# Design review: a minibinder against a Staphylococcaceae DUF2922 protein

The binder covered a mixed surface on its target, a DUF2922 domain-containing protein from Staphylococcaceae: a strand and the loop following it, one face of a helix, and a largely nonpolar loop beyond that helix. The starting design was a helical minibinder of 88 residues.

Target sequence: MNKKLVVVFNTDADRRFTLNISNPADDLTEETLLQEAGRLIATNALAPTQGKPVSVYSAKIVEQNVTELI

Starting binder sequence: SKEERKKKGREILKAAGKEAKNEEKKNGKKSGIKVLKDNFKLAVRATGVKLDDKEIEEIFNALLELFEKSGDWESLIEALLEVLEAMQ

Co-folded model of the target and the binder:
């Protein structure tokens, strides 16, 4: 089972920055996601070309099931 | 240059995966996490980014909370590399 957490941040330049996290915690909640994403924002350490993250725009878990026919 | 420093940071972090796996097998998961955290600090310092150890640990701990604790280190290392690249 392949799960990926896709966190999209709003930036201080009115743009979006996406962080991809493979194999996220099975019991991940909205509360934990927002708490930990908030800690990342609060460090003020991230400054991708899109601008510094200032808030969470969206967070999605994408799950992919692959069936190999060969 | 800044690009050379980031390259060194990435090299440190990529090498840390094997070290963390070996430490985990020898002394348990908690020891492996400490090895990876210590190497993340070294990687960030190699980049020249001006963060103190507390700030670096905060980033590491925040990311760690998002990962499945029973999984391998590669997924966490990929996220740490993505974050390292995003630092100024």
């Amino acid at each position: 089972m392949n799960k990926k957490l896709v966190v999209v941040f709003n930036t201080d330049a009115d743009r979006r920055f996406t962080l991809n996290i493979s194999n996220p915690a099975d019991d991940l909640t909205e509360e934990t996601l927002l708490q930990e994403a908030g800690r990342l924002i609060a460090t003020n350490a991230l400054a991708p070309t899109q601008g510094k993250p200032v808030s969470v725009y969206s967070a999605k878990i994408v799950e992919q099931n692959v069936t190999e026919l060969i | 240059s800044k690009e050379e420093r980031k390259k060194k940071g990435r090299e440190i972090l990529k090498a840390a995966g094997k070290e963390a796996k070996n430490e985990e097998k020898k002394n348990g998961k908690k020891s492996g996490i400490k090895v990876l955290k210590d190497n993340f600090k070294l990687a960030v310092r190699a980049t020249g980014v001006k963060l103190d150890d507390k700030e670096i640990e905060e980033i590491f701990n925040a990311l760690l909370e998002l990962f499945e604790k029973s999984g391998d280190w590669e997924s966490l290392i990929e996220a740490l590399l993505e974050v390292l690249e995003a630092m100024q």

All structures and binding changes were computed predictions, not laboratory measurements. Each candidate was made from the baseline, the best design up to that point, and compared with it. All mutations were in the binder. The binder residues discussed are numbered 51 or higher, and the target residues 48 or lower.

## 1. E65F

Mutant E65F had greatly diminished predicted binding. In binder helix 3, E65 lay against target E36 despite their like charges. Phenylalanine kept that contact without the repulsion, but binder E58 lost its salt bridge to target R39 and its contact with T43. The bulky ring may have unsettled the neighboring interface, outweighing new hydrogen bonds to target N23.

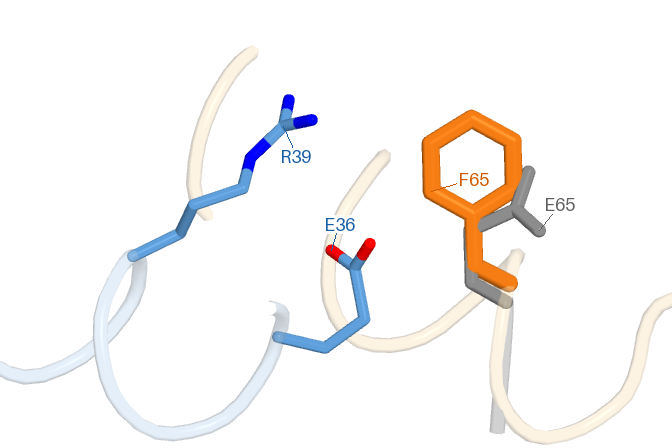
E65F beside target E36 and R39, with the old side chain gray, the new one orange and target residues blue. The close-ups each come from a single predicted structure, whose polar contacts are dashed; the description keeps to bonds found in a majority of the models.

## 2. L66I/E78D

L66I/E78D on the binder sent predicted binding far below the baseline. L66, in helix 3, nestled against target I21, L33 and E36. Isoleucine traded L33 for P24, and binder E68 lost its backbone hydrogen bond to target N23. In helix 4, E78 had only grazed target S22, and aspartate made no lasting contact. The loss could not be assigned to either mutation alone.

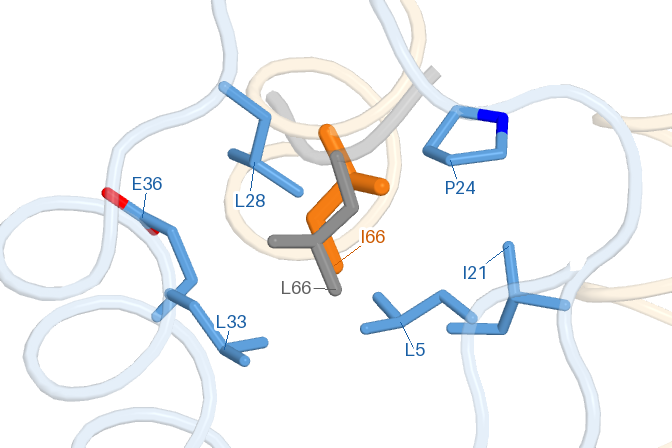
L66I among target L5, I21, P24, L28, L33 and E36.

## 3. E55K

The E55K variant was predicted to bind the target better and became the baseline. E55, in helix 3, had hardly reached target T43, whereas lysine rested against it and hydrogen-bonded to its backbone. A long side chain able to donate a hydrogen bond probably suited this spot, since glutamate has no donor to offer a backbone carbonyl.

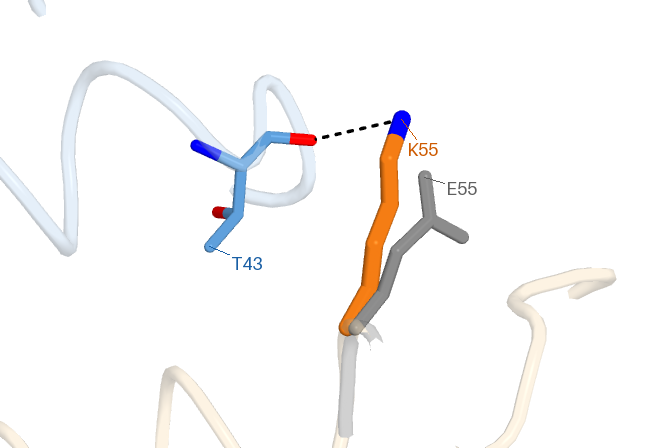
E55K beside target T43.

## 4. L66I

Mutant L66I showed diminished binding in the prediction and was dropped. Isoleucine kept target I21 and the backbone hydrogen bond with A25, but exchanged L33 and E36 for P24. The backbone bond between binder E68 and target N23 disappeared again. Hydrophobicity alone seemed insufficient: leucine branches farther from the backbone, which may have let it reach the target helix.

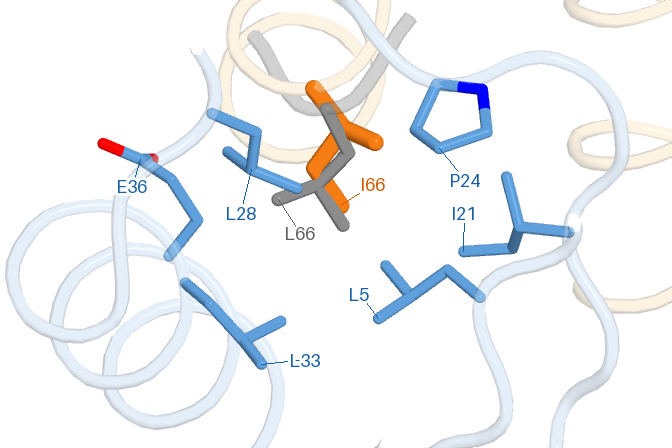
L66I with target L5, I21, P24, L28, L33 and E36.

## 5. E82I

With E82I on the binder, computed binding fell below the baseline. E82, in helix 4, touched target L19 and hydrogen-bonded to the backbone of N20. Isoleucine retained the L19 contact but could not form the bond, suggesting that this target strand favored a polar partner for its backbone.

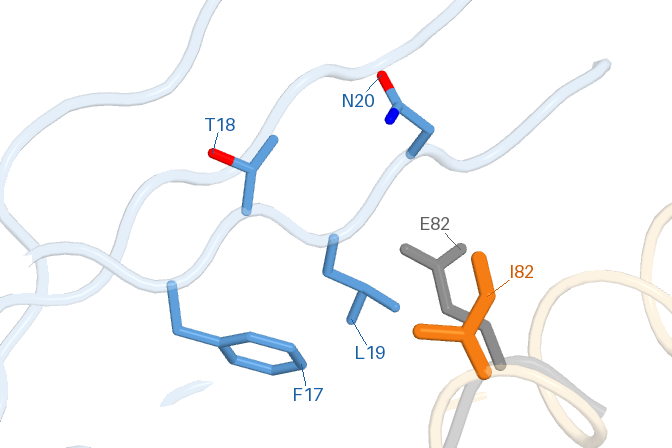
E82I alongside target F17, T18, L19 and N20.

## 6. F67S/Q88N

The F67S/Q88N variant was expected to bind about as well as the baseline and was not kept. Binder loop residue F67 had leaned on target I21 and S22, while serine only skimmed that region. At the binder's C terminus, N88 met target A47 as Q88 had. New hydrogen bonds from binder S75 and E78 to target N23 and S22 may have offset the lost packing.

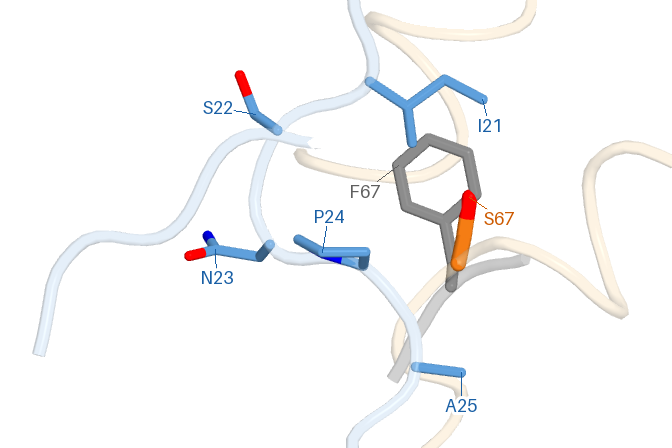
F67S near target I21 through A25.

## 7. L51W/E58D

Mutant L51W/E58D had sharply diminished predicted binding. Tryptophan at binder loop position 51 kept leucine's contact with target A45. In helix 3, the shorter D58 lost the salt bridge to target R39, and binder I59 shifted from target L40 to A45. The missing bridge, the bulky ring or both could have been responsible.

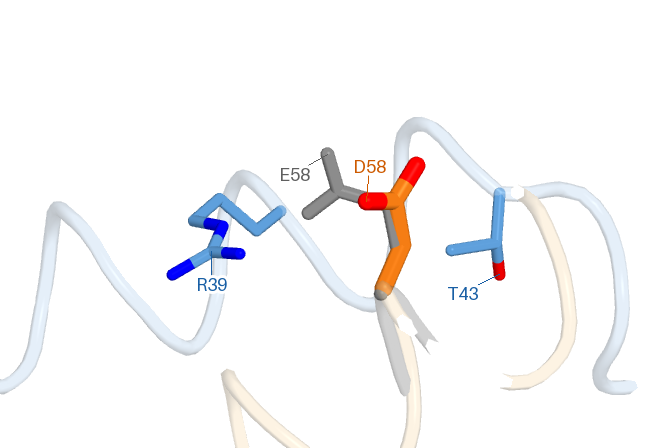
E58D near target R39 and T43.

## 8. N61K

N61K on the binder lowered modelled binding relative to the baseline. N61, in helix 3, had made only marginal contact with target E36 and R39. Lysine placed a positive charge close to R39, making repulsion a plausible cause. Binder L63 also lost contact with target L40.

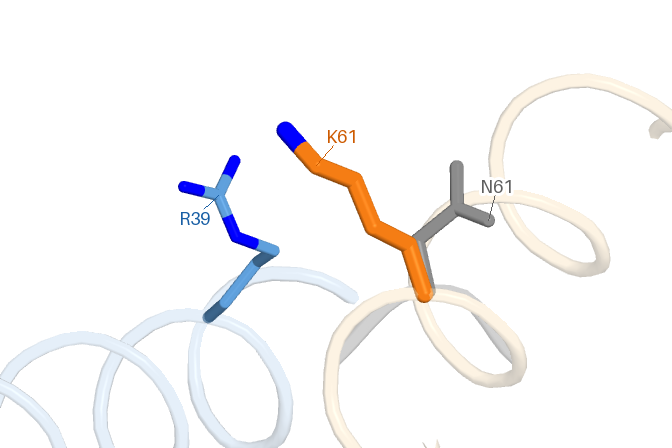
N61K beside target R39.

## 9. E68N/E82Q

The E68N/E82Q variant was predicted to bind better, and both mutations joined E55K in the baseline. Binder loop residue E68 had held a negative charge near target D26. Asparagine removed that repulsion, hydrogen-bonded to D26 and settled against N23 while keeping the backbone bond to it. Q82 preserved the L19 contact and the bond to the N20 backbone, and added packing against N20. Both amides looked chemically suitable, but neither was tested alone.

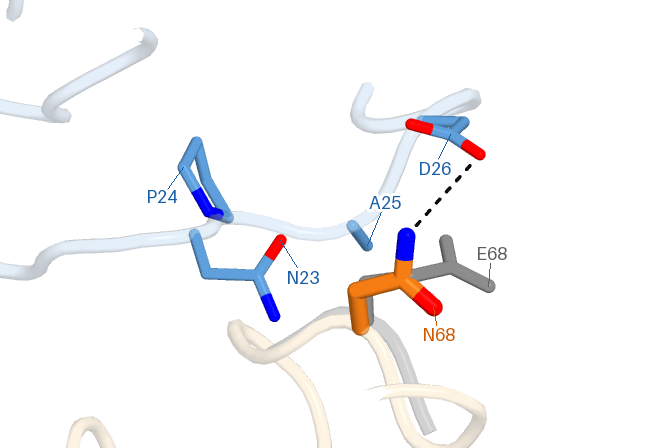
E68N beside target N23, P24, A25 and D26.

## 10. G71K

Mutant G71K preserved predicted binding, leaving the baseline unchanged. This binder loop position only brushed target N23 with either residue. Binder S75 gained a hydrogen bond to N23 while N68 lost its packing there. Position 71 was probably too peripheral for the added charge to matter.

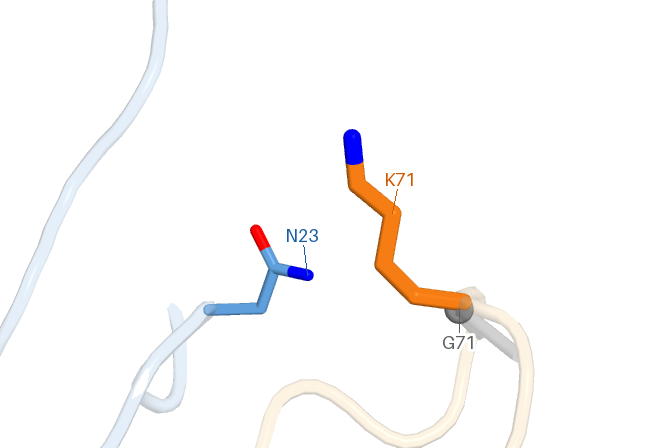
G71K near target N23.

## 11. N61D/M87I

N61D/M87I on the binder left computed binding flat, and neither mutation was kept. D61 remained at the fringe of target E36 and R39, forming no salt bridge, although binder A62 gained contact with R39. In the binder's tail, I87 made as little contact with target A45 and L46 as methionine had.

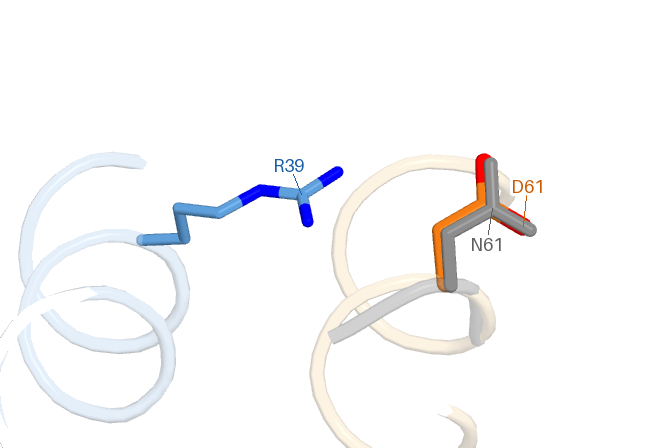
N61D near target R39.

## 12. I59M/A86I

The I59M/A86I variant was predicted to bind about equally well and was not adopted. In helix 3, M59 kept target T43 but exchanged L40 for A45 and L46. In helix 4, I86 added target L46 to alanine's contacts with F17 and P48, retaining the backbone hydrogen bond with A47. The extra nonpolar contact brought no net benefit, perhaps because gains and losses cancelled.

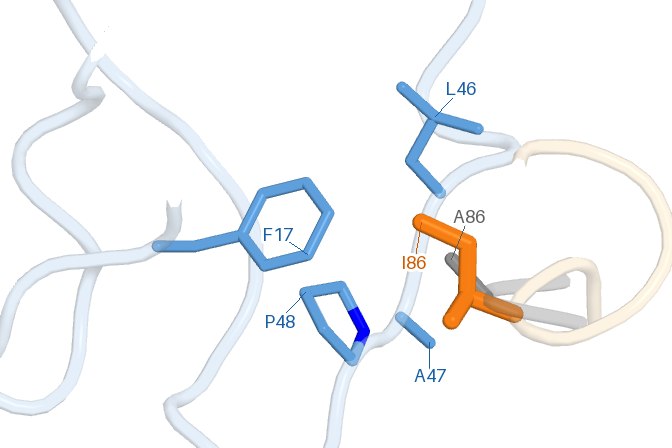
A86I among target F17, L46, A47 and P48.

## 13. I59V/L66H

Mutant I59V/L66H showed a large drop in predicted binding. V59 retained target L40 and T43. Binder L66 had contacted target I21, L28, L33 and E36 and bonded to the A25 backbone, but histidine kept only I21. Binder N68 also lost its backbone bond with N23. The contacts pointed to a polar ring fitting poorly in a hydrophobic pocket, though L66H was not tested separately.

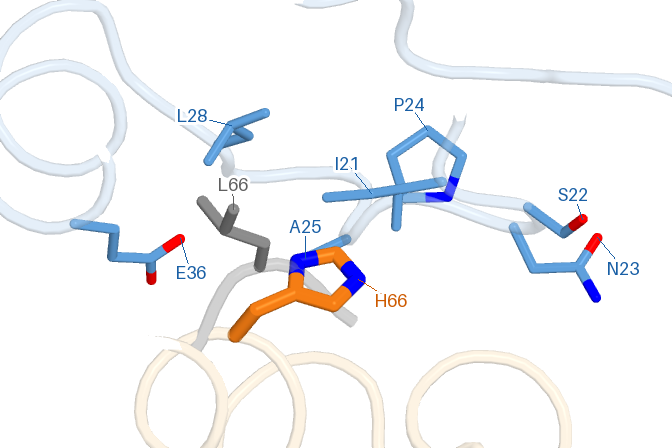
L66H with target I21 through A25, L28 and E36.

## 14. D72E/M87I

With D72E/M87I on the binder, expected binding stayed level and the baseline stood. Neither acid at binder loop position 72 made persistent contact with the target, and I87 again only grazed target A45 and L46. This was consistent with conservative changes at the interface's margins.

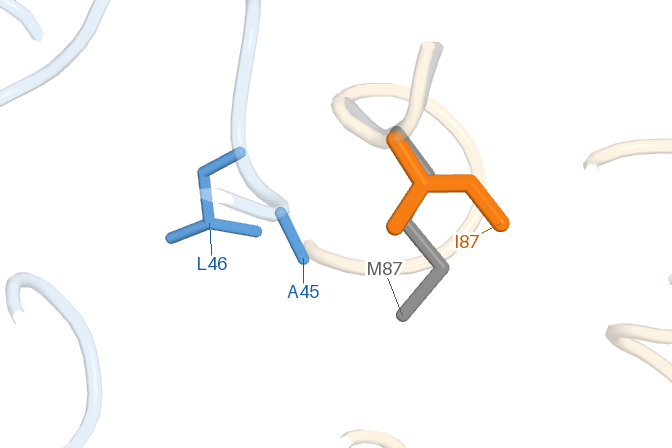
M87I near target A45 and L46.

## 15. L51A/F67Y

The L51A/F67Y variant was modelled to bind about as well as the baseline and was not carried forward. A51 gave up target A45, and binder V83 lost L46, while binder E78 gained a hydrogen bond to S22. F67 had little contact with the target in this baseline, and tyrosine was similarly detached. The packing of L51 appeared dispensable in this combination.

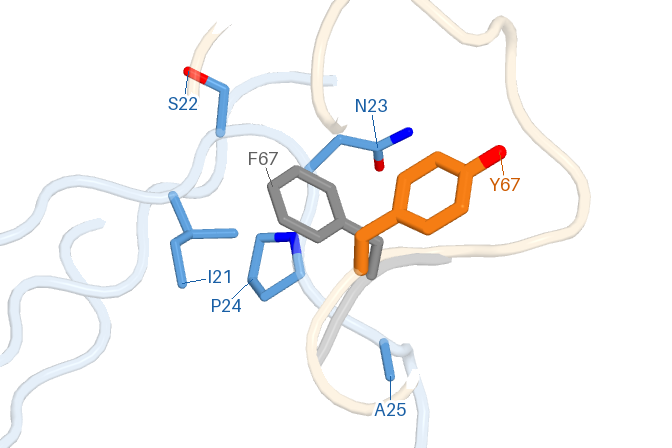
F67Y near target I21 through A25.

## 16. E58D/F67S

Mutant E58D/F67S had enhanced predicted binding and became the baseline. Both before and after, binder position 58 only brushed target R39 and T43, and position 67 only skimmed the stretch from I21 to A25. The contacts did not explain the gain. Unlike in candidate 7, E58 had no salt bridge left to lose, which may have made shortening it less costly.

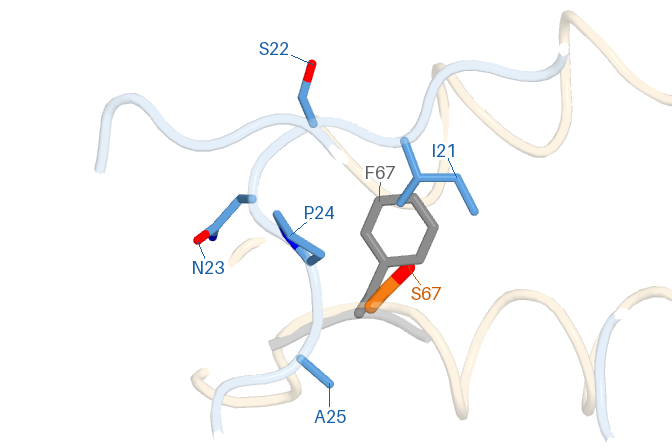
F67S beside target I21, S22, N23, P24 and A25.

## The resulting design

Candidate 16 was the best design overall. It carried E55K/E58D/F67S/E68N/E82Q and was predicted to bind far better than the start, with a confidently modelled interface.

Final binder sequence: SKEERKKKGREILKAAGKEAKNEEKKNGKKSGIKVLKDNFKLAVRATGVKLDDKKIEDIFNALLELSNKSGDWESLIEALLQVLEAMQ

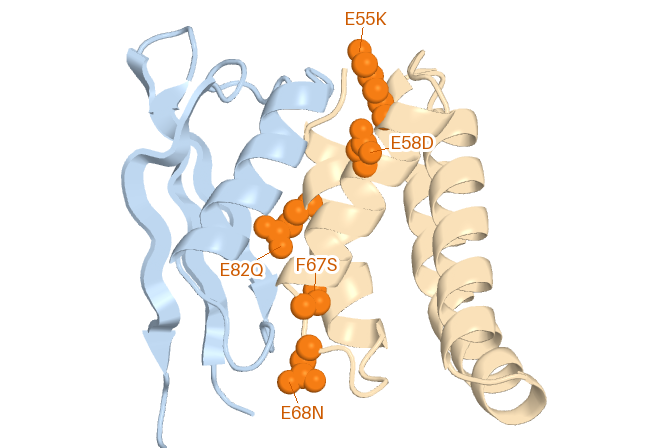
The whole final complex, with the target pale blue, the binder pale orange and side chains that differ from the start as orange spheres.

## What the target favored in a binder

The predictions favored leucine at binder position 66, where it finally contacted target L5, I21, L28, L33 and E36. Backbone hydrogen bonds from binder 66 and 68 to target A25 and N23 secured this region, and another joined binder 86 to target A47. Nonpolar binder residues covered the remaining hydrophobic surface: I59 and A62 on target L40, V83 on L46, and A86 on F17 and P48.

Around that core, the predictions favored hydrogen-bond donors: lysine at 55 facing target T43 and, as a pair, asparagine at 68 facing D26 and glutamine at 82 facing the N20 backbone. Aspartate at 58 and serine at 67 helped together in the late baseline, though neither had helped in its earlier pairing. The changes tried at 71, 72 and 87 made little difference.

The predictions argued against isoleucine and probably histidine at 66, phenylalanine at 65, a positive charge at 61 beside target R39, and a side chain unable to hydrogen-bond at 82. They also disfavored combining tryptophan at 51 with a shortened acid at 58 while that position still bridged to R39.